An arginine on a loop brings a positive charge to the binding site of this target, a nuclear transport factor 2 family protein from Pseudomonadota. The binder is a nanobody, numbered sequentially along its chain. All structures and binding effects here are computed rather than measured, and may be mistaken.

Target sequence: MQIQNHSDAVLIRTARAAQTAAIATGDFQAVASFWTEDITVRRALGQAVQGVKEALAALQPDDASVVPLVYQRETESVDVSADGLLAFEVGRWVGHPGEVQASPVIGGRYAAQWVKQDGRWRIRAEIFVALGKT

Starting nanobody: QVQLQESGGGLVQAGGSLRLSCAASGYSVSDMYMGWYRQAPGKEREFVAAIYSSGSTDYADSVKGRFTISRDNAKNTVYLQMNSLKPEDTAVYYCAAIKEGKPFYIYWGQGTQVTVSS

Predicted complex (target, then binder):
Amino acid sequence: MQIQNHSDAVLIRTARAAQTAAIATGDFQAVASFWTEDITVRRALGQAVQGVKEALAALQPDDASVVPLVYQRETESVDVSADGLLAFEVGRWVGHPGEVQASPVIGGRYAAQWVKQDGRWRIRAEIFVALGKT
Amino acid sequence: QVQLQESGGGLVQAGGSLRLSCAASGYSVSDMYMGWYRQAPGKEREFVAAIYSSGSTDYADSVKGRFTISRDNAKNTVYLQMNSLKPEDTAVYYCAAIKEGKPFYIYWGQGTQVTVSS
């Protein structure tokens, strides 16, 4: 019986937390470092995004007066494949207007596929659903 | 620049109705998440209702069956029809928008006061 303390699962939780912190500080190069080049994202709002270039473009403001919506993600579970090359993450997310201390205004759940490339875990696909509750 | 202007607030007796409007400029409401939020004195801002770019809607449990969100694309305006109003609905109501493709940014209106007397 394998208890859920597998080191790959810990690495993935750590990577998700690091990406979440990079989003909060607007370090878009760091955010992108966690994606595969062929990342796909089905967002809770708007069209699907394919590839790092499109995913980065979505992070850029096109209006100087807009309030940032700072997303936080919390990993609920990670399941790693038997060969240690793929993983399935499920979690919840919330969006804070302006800063993380503000009350969330949108939230829901997500799932992600991670792949191990060159000894490093990267996100290959994500899906997000807004659920109308925080 | 997206700008949002709420209107239609006011004083109403319990059991009455009001319709709030949120006129948007600078971007089409059909390409945005449009939400209504409310904040009573001393309380945190809370979700009320939303209409997604797809036209799908969502409501807080406390307003389901009483409030209806709708959209008029020709007028670039979102409405909140509030029926069977209760004193607990008293709050400043805010319109919010998130552009399709730019989910990391949110726009807010200035708010409109709704007061429901018992």

Each design is compared with the baseline, the best so far. Substitutions are always in the binder: position 31 or 33 means CDR1, 52 to 58 CDR2, and 98 to 107 CDR3.

Problem: Tyr52 rests on target Leu45 and Ala130, Lys102 hydrogen-bonds to the backbone of target Ala57 and Gln60, and Phe104 contacts target Ala58, Leu59 and Tyr71. What is the expected effect of tyrosine 52 to phenylalanine, lysine 102 to phenylalanine and phenylalanine 104 to aspartate?

Solution: Binding is expected to diminish, so the baseline stays. Phe52 keeps its contacts, Phe102 lies on target Ala57 and Ala58, and Asp104 forms a salt bridge with target Arg43. These may not repay the lost lysine bonds and aromatic packing.

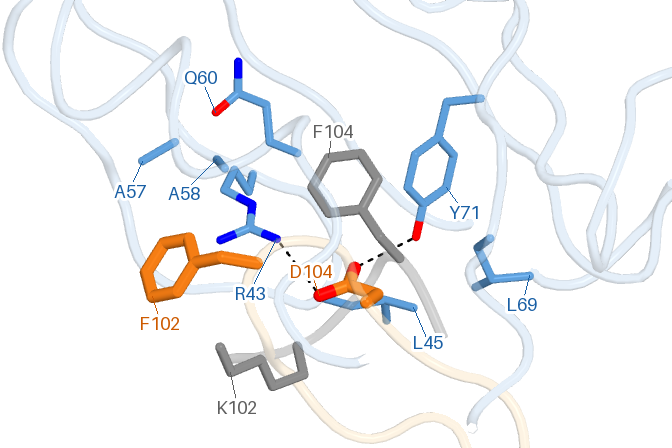
Phenylalanine 104 to aspartate and lysine 102 to phenylalanine near target Arg43, Ala57 and Tyr71, with old side chains gray, new ones orange and target residues blue. Here and below, any dashes link polar atoms that lie close in one sampled model; the description keeps to bonds found in a majority of the models.

Problem: With the same starting contacts, how do lysine 102 to phenylalanine and phenylalanine 104 to aspartate affect complex formation when Tyr52 is left alone?

Solution: Complex formation is predicted to be disfavoured, and neither is kept. The salt bridge appears again, while binder Pro103 again loses its backbone bond to target Tyr71. The setback therefore does not require the substitution at 52.

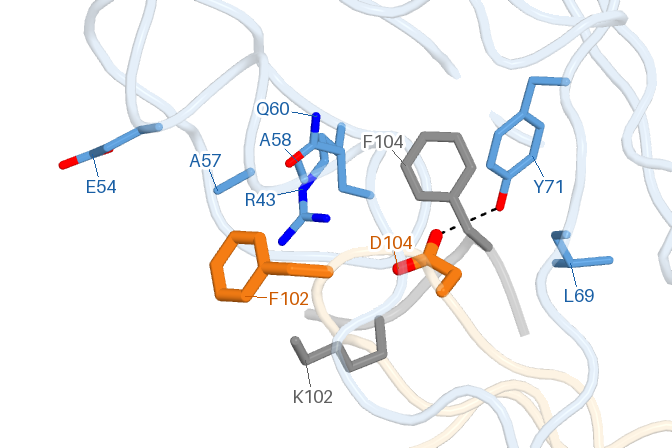
Substitutions to Asp104 and Phe102 near target Arg43, Ala58 and Tyr71.

Problem: Tyr52 touches target Leu45 and Ala130, Glu100 touches target Gly46, and binder Ile106 lies along target Val67 and Leu69. Are tyrosine 52 to alanine, glutamate 100 to valine and isoleucine 106 to leucine bad news for binding?

Solution: Yes, the prediction is very bad news, and the baseline stands. No reliable pose emerges, so any reason is a guess; removing the ring at 52 may leave target Leu45 poorly covered.

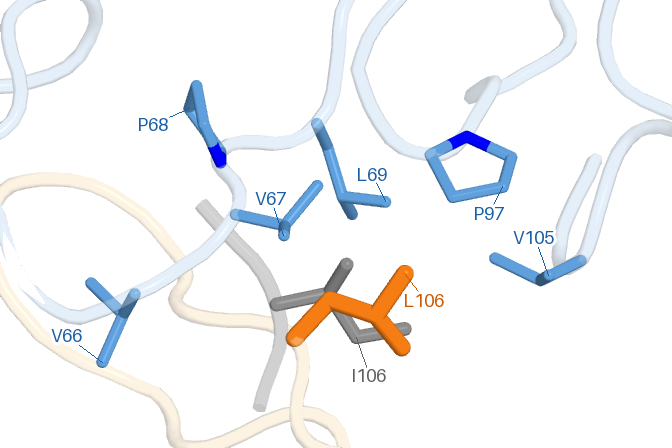
Isoleucine 106 to leucine near target Val67, Leu69 and Val105.

Problem: Ile98 contacts target Leu45 and Leu69, and Lys102 bonds to the target backbone. What should isoleucine 98 to tyrosine and lysine 102 to serine do to binding?

Solution: Binding is expected to fall sharply, so both are dropped. The binder cannot be placed with confidence. Tyrosine may be too bulky between the leucines.

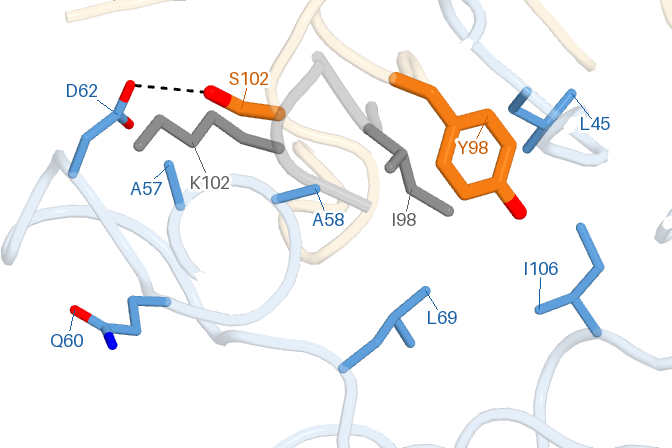
Substitutions to Tyr98 and Ser102 near target Leu45, Gln60 and Leu69.

Problem: Binder Ile106 pairs backbones with target Val67, and Tyr107 touches target Asp63 and Val66. How does the complex fare with isoleucine 106 to alanine and tyrosine 107 to isoleucine?

Solution: Complex formation is predicted to be about unchanged, and the baseline remains. Ala106 only grazes target Pro97 and Val105, and Ile107 finds no lasting partner. The contacts do not explain this tolerance.

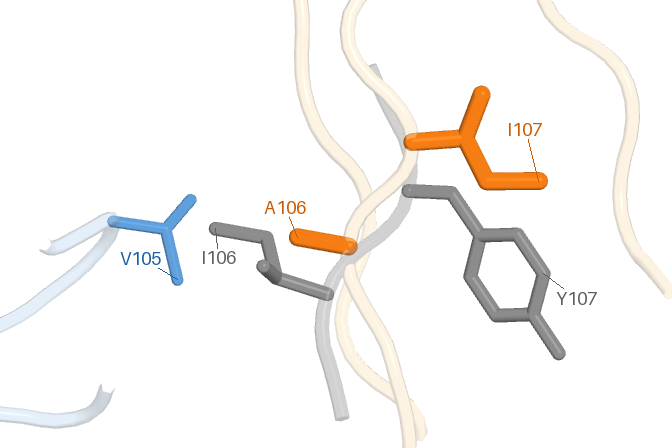
Substitutions to Ala106 and Ile107, with target Val105.

Problem: Tyr52 and Ile98 both touch target Leu45, while Pro103 rests on target Arg43. Do tyrosine 52 to glutamine, isoleucine 98 to valine and proline 103 to histidine help or hurt?

Solution: They are predicted to hurt badly and are discarded. No trustworthy pose results. Thinner hydrophobic cover and a loop freed from proline's constraint are both plausible causes.

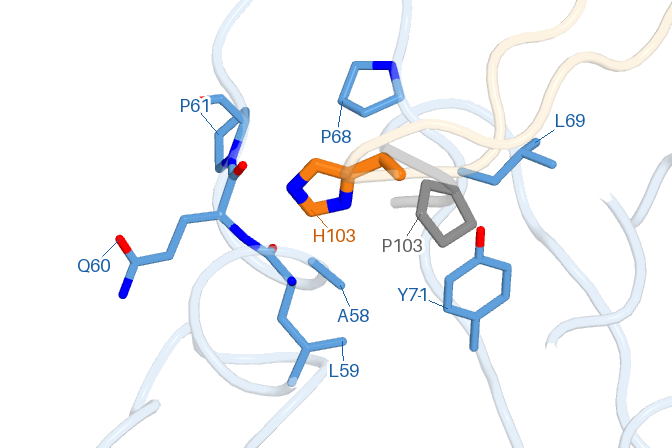
Proline 103 to histidine near target Leu59, Pro61 and Tyr71.

Problem: Ile98 meets target Leu45 and Leu69, and Phe104 meets target Ala58, Leu59 and Tyr71. What is expected from isoleucine 98 to methionine and phenylalanine 104 to serine?

Solution: Weaker binding is expected, leaving the baseline in place. Met98 trades target Leu45 for target Ile106. Ser104 keeps only the backbone bond to target Leu69, probably giving up the ring's packing for little return.

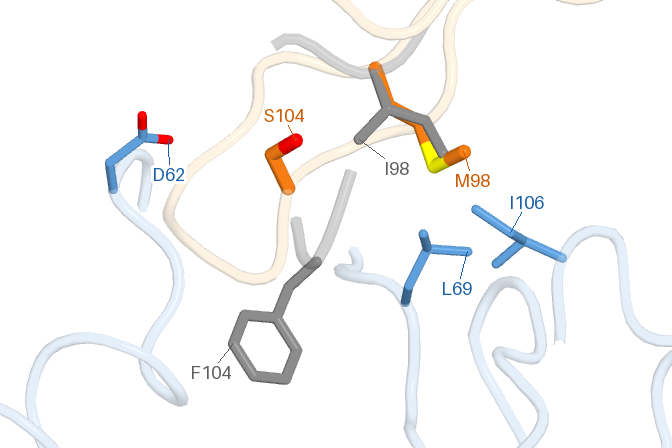
Substitutions to Ser104 and Met98 near target Leu69 and Ile106.

Problem: Lys102 and Tyr105 bond to the target backbone around Gln60, and binder Ile106 lies against target Val67. What happens to the complex with lysine 102 to isoleucine, tyrosine 105 to leucine and isoleucine 106 to valine?

Solution: Its formation is predicted to be strongly disfavoured, and nothing carries forward. The pose is uncertain, but leucine could not supply the tyrosine's hydroxyl and is unlikely to match its broad contact.

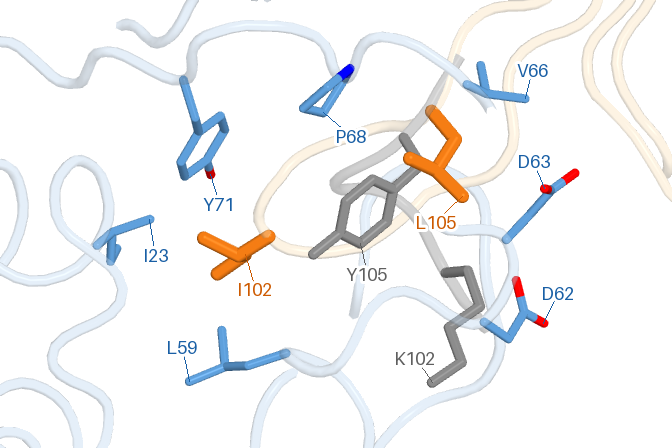
Substitutions to Leu105 and Ile102 near target Leu59, Asp62 and Pro68.

Problem: Tyr33 covers target Leu45 and Ile106, and Phe104 sits against target Leu59 and Tyr71. Are tyrosine 33 to aspartate and phenylalanine 104 to valine good news or bad?

Solution: Very bad news is predicted, with no dependable pose, so the baseline holds. A charge beside hydrophobic residues may be costly, though valine could share the blame.

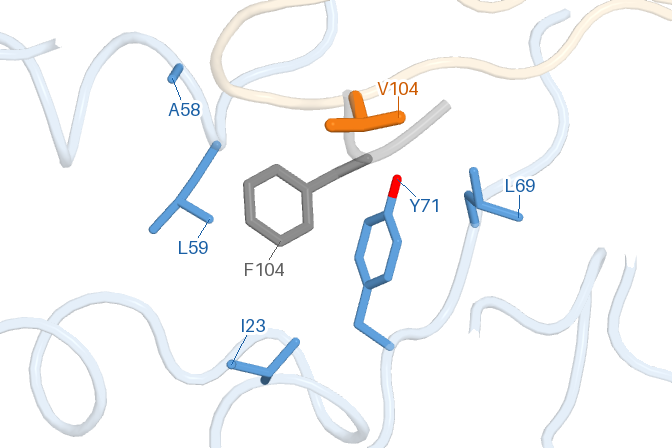
Phenylalanine 104 to valine, laid onto the earlier pose, near target Leu59, Leu69 and Tyr71.

Problem: Asp58 bonds to the backbone of target Gly132, and Pro103 touches target Arg43. How should binding respond to aspartate 58 to asparagine and proline 103 to tryptophan?

Solution: It is expected to weaken, so neither stays. Asn58 loses that bond, while Trp103 packs widely, reaching target Trp35, Val41 and Val49. The lost bond or a strained loop may outweigh the added contact.

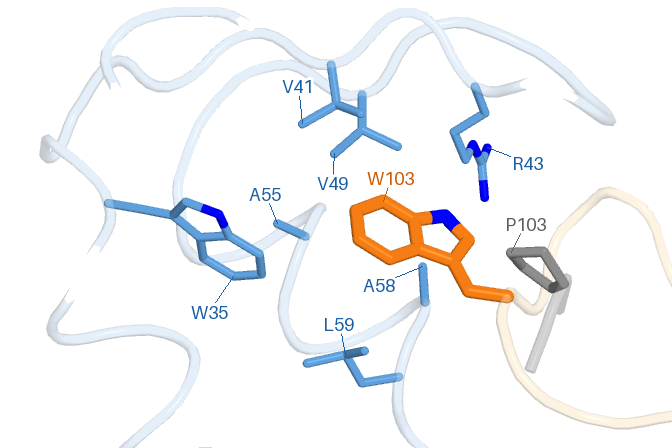
Proline 103 to tryptophan near target Trp35, Val41 and Arg43.

Problem: Ser56 has no stable partner, Glu100 touches target Gly46, and Phe104 contacts target Ala58, Leu59 and Tyr71. How do serine 56 to arginine, glutamate 100 to serine and phenylalanine 104 to aspartate affect complex formation?

Solution: It is predicted to be favoured, and this design becomes the baseline. Arg56 brushes target Ala130, Ser100 bonds to the backbone of target Leu45, and Asp104 engages target Arg43 and Tyr71. Since Asp104 also appears in poorer designs, its value probably depends on the accompanying substitutions.

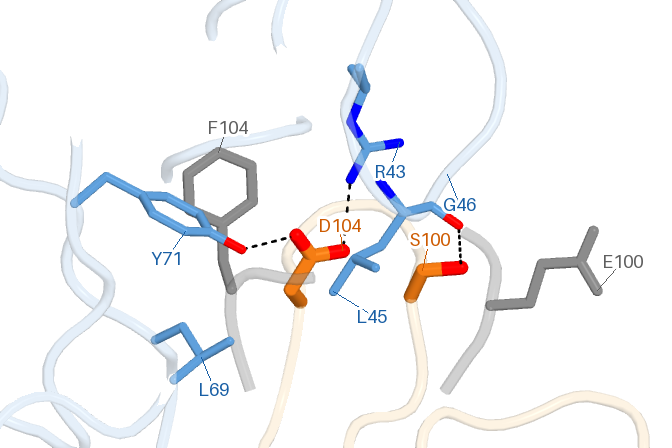
Substitutions to Asp104 and Ser100 near target Arg43, Leu45 and Tyr71.

Problem: Tyr33 now touches target Ile106, Ser100 bonds to target Leu45, and Tyr107 rests on target Val66. Do tyrosine 33 to lysine, serine 100 to arginine and tyrosine 107 to glycine help or hurt?

Solution: They are predicted to hurt severely and are set aside. No credible pose is found. As with aspartate earlier, a charge at 33 may suit its hydrophobic surroundings poorly.

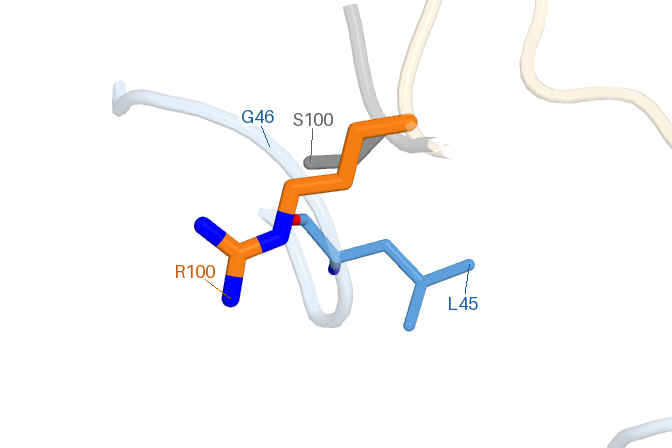
Serine 100 to arginine near target Leu45 and Gly46.

Problem: Tyr52 now bonds to the backbone of target Gly132, and Ser54 makes no regular contact. What is the expected effect of tyrosine 52 to phenylalanine and serine 54 to glycine?

Solution: Binding is expected to improve, and both enter the baseline. Phe52 settles on target Leu45 and Ala130, a nonpolar patch that plausibly suits a ring without a hydroxyl. Gly54 finds no steady partner but might help the loop turn.

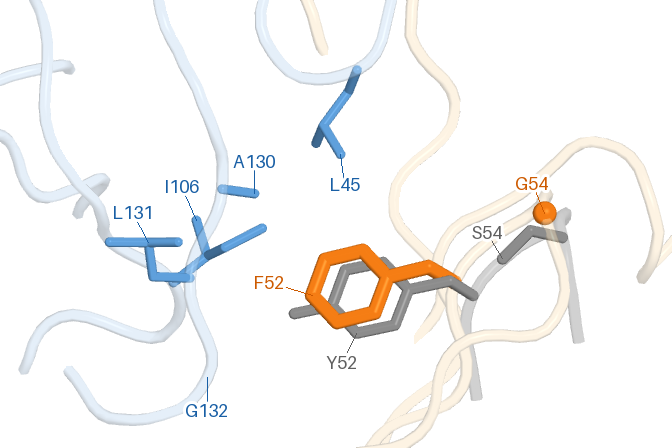
Substitutions to Phe52 and Gly54 near target Leu45, Ala130 and Gly132.

Problem: Asp104 engages target Arg43 and Tyr71, and Tyr107 touches target Val66. What do aspartate 104 to phenylalanine and tyrosine 107 to phenylalanine mean for the complex?

Solution: Its formation is predicted to be strongly disfavoured, so the baseline is retained. Phe107 keeps its contact, whereas Phe104 packs against target Arg43, Leu45 and Tyr71 without a salt bridge. Losing the charge pair is the likelier cause, although the substitutions are not separated.

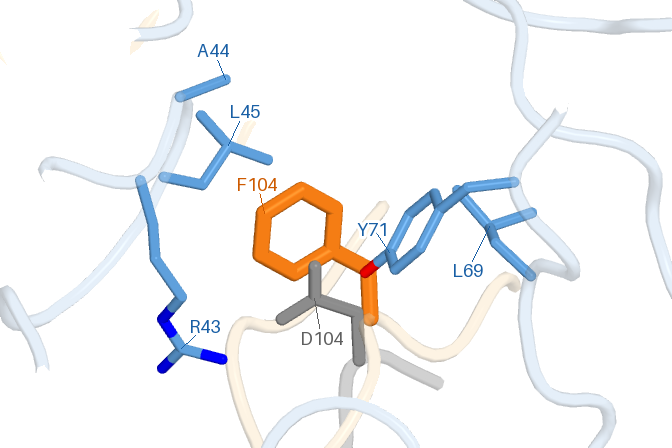
Aspartate 104 to phenylalanine near target Arg43, Leu45 and Tyr71.

Problem: Asp31 has no consistent partner, and Lys102 now merely leans on target Ala57 and Ala58. Are aspartate 31 to leucine and lysine 102 to phenylalanine bad news for binding?

Solution: No, the prediction is good news, and both are kept. Leu31 stays off the target, while Phe102 extends the contact to target Arg43 and Val49. The ring may suit this background because the lysine's hydrogen bonds are already gone, though Leu31 could contribute indirectly.

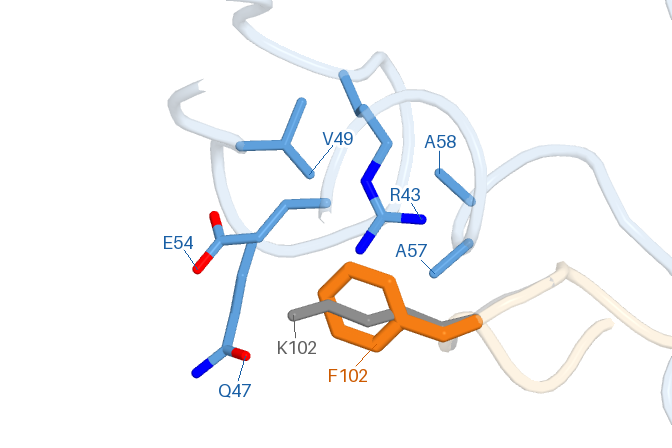
Lysine 102 to phenylalanine near target Arg43, Val49, Ala57 and Ala58.

This design is the overall best, with a confidently modelled interface and predicted binding far better than the start's. It carries Leu31, Phe52, Gly54, Arg56, Ser100, Phe102 and Asp104.

Final nanobody: QVQLQESGGGLVQAGGSLRLSCAASGYSVSLMYMGWYRQAPGKEREFVAAIFSGGRTDYADSVKGRFTISRDNAKNTVYLQMNSLKPEDTAVYYCAAIKSGFPDYIYWGQGTQVTVSS

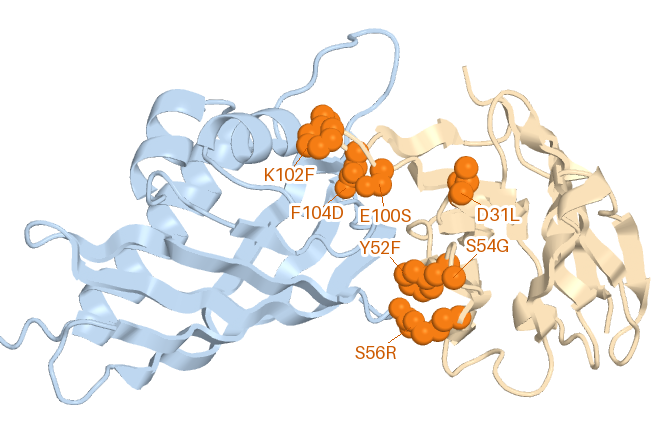
The whole final complex, with the target pale blue, the binder pale orange and side chains that differ from the start as orange spheres.

The predictions favor a CDR3 that meets target Arg43 with an aspartate at 104 and an aromatic ring at 102, in a background that includes Ser100 and Arg56. Binder residues 104 and 106 pair backbones with target Leu69 and Val67, while Pro103 and Tyr105 follow the target from Leu59 to Pro68. Around target Leu45 and Ile106, they favor hydrophobic cover from binder Tyr33, Phe52 and Ile98.

They argue against a charge at 33, losing the ring at 52 or 105, and replacing Ile98 or Pro103, though each warning comes from combined substitutions. Extra contact alone is no guide, and a side chain that fares poorly in one background may be favored in another.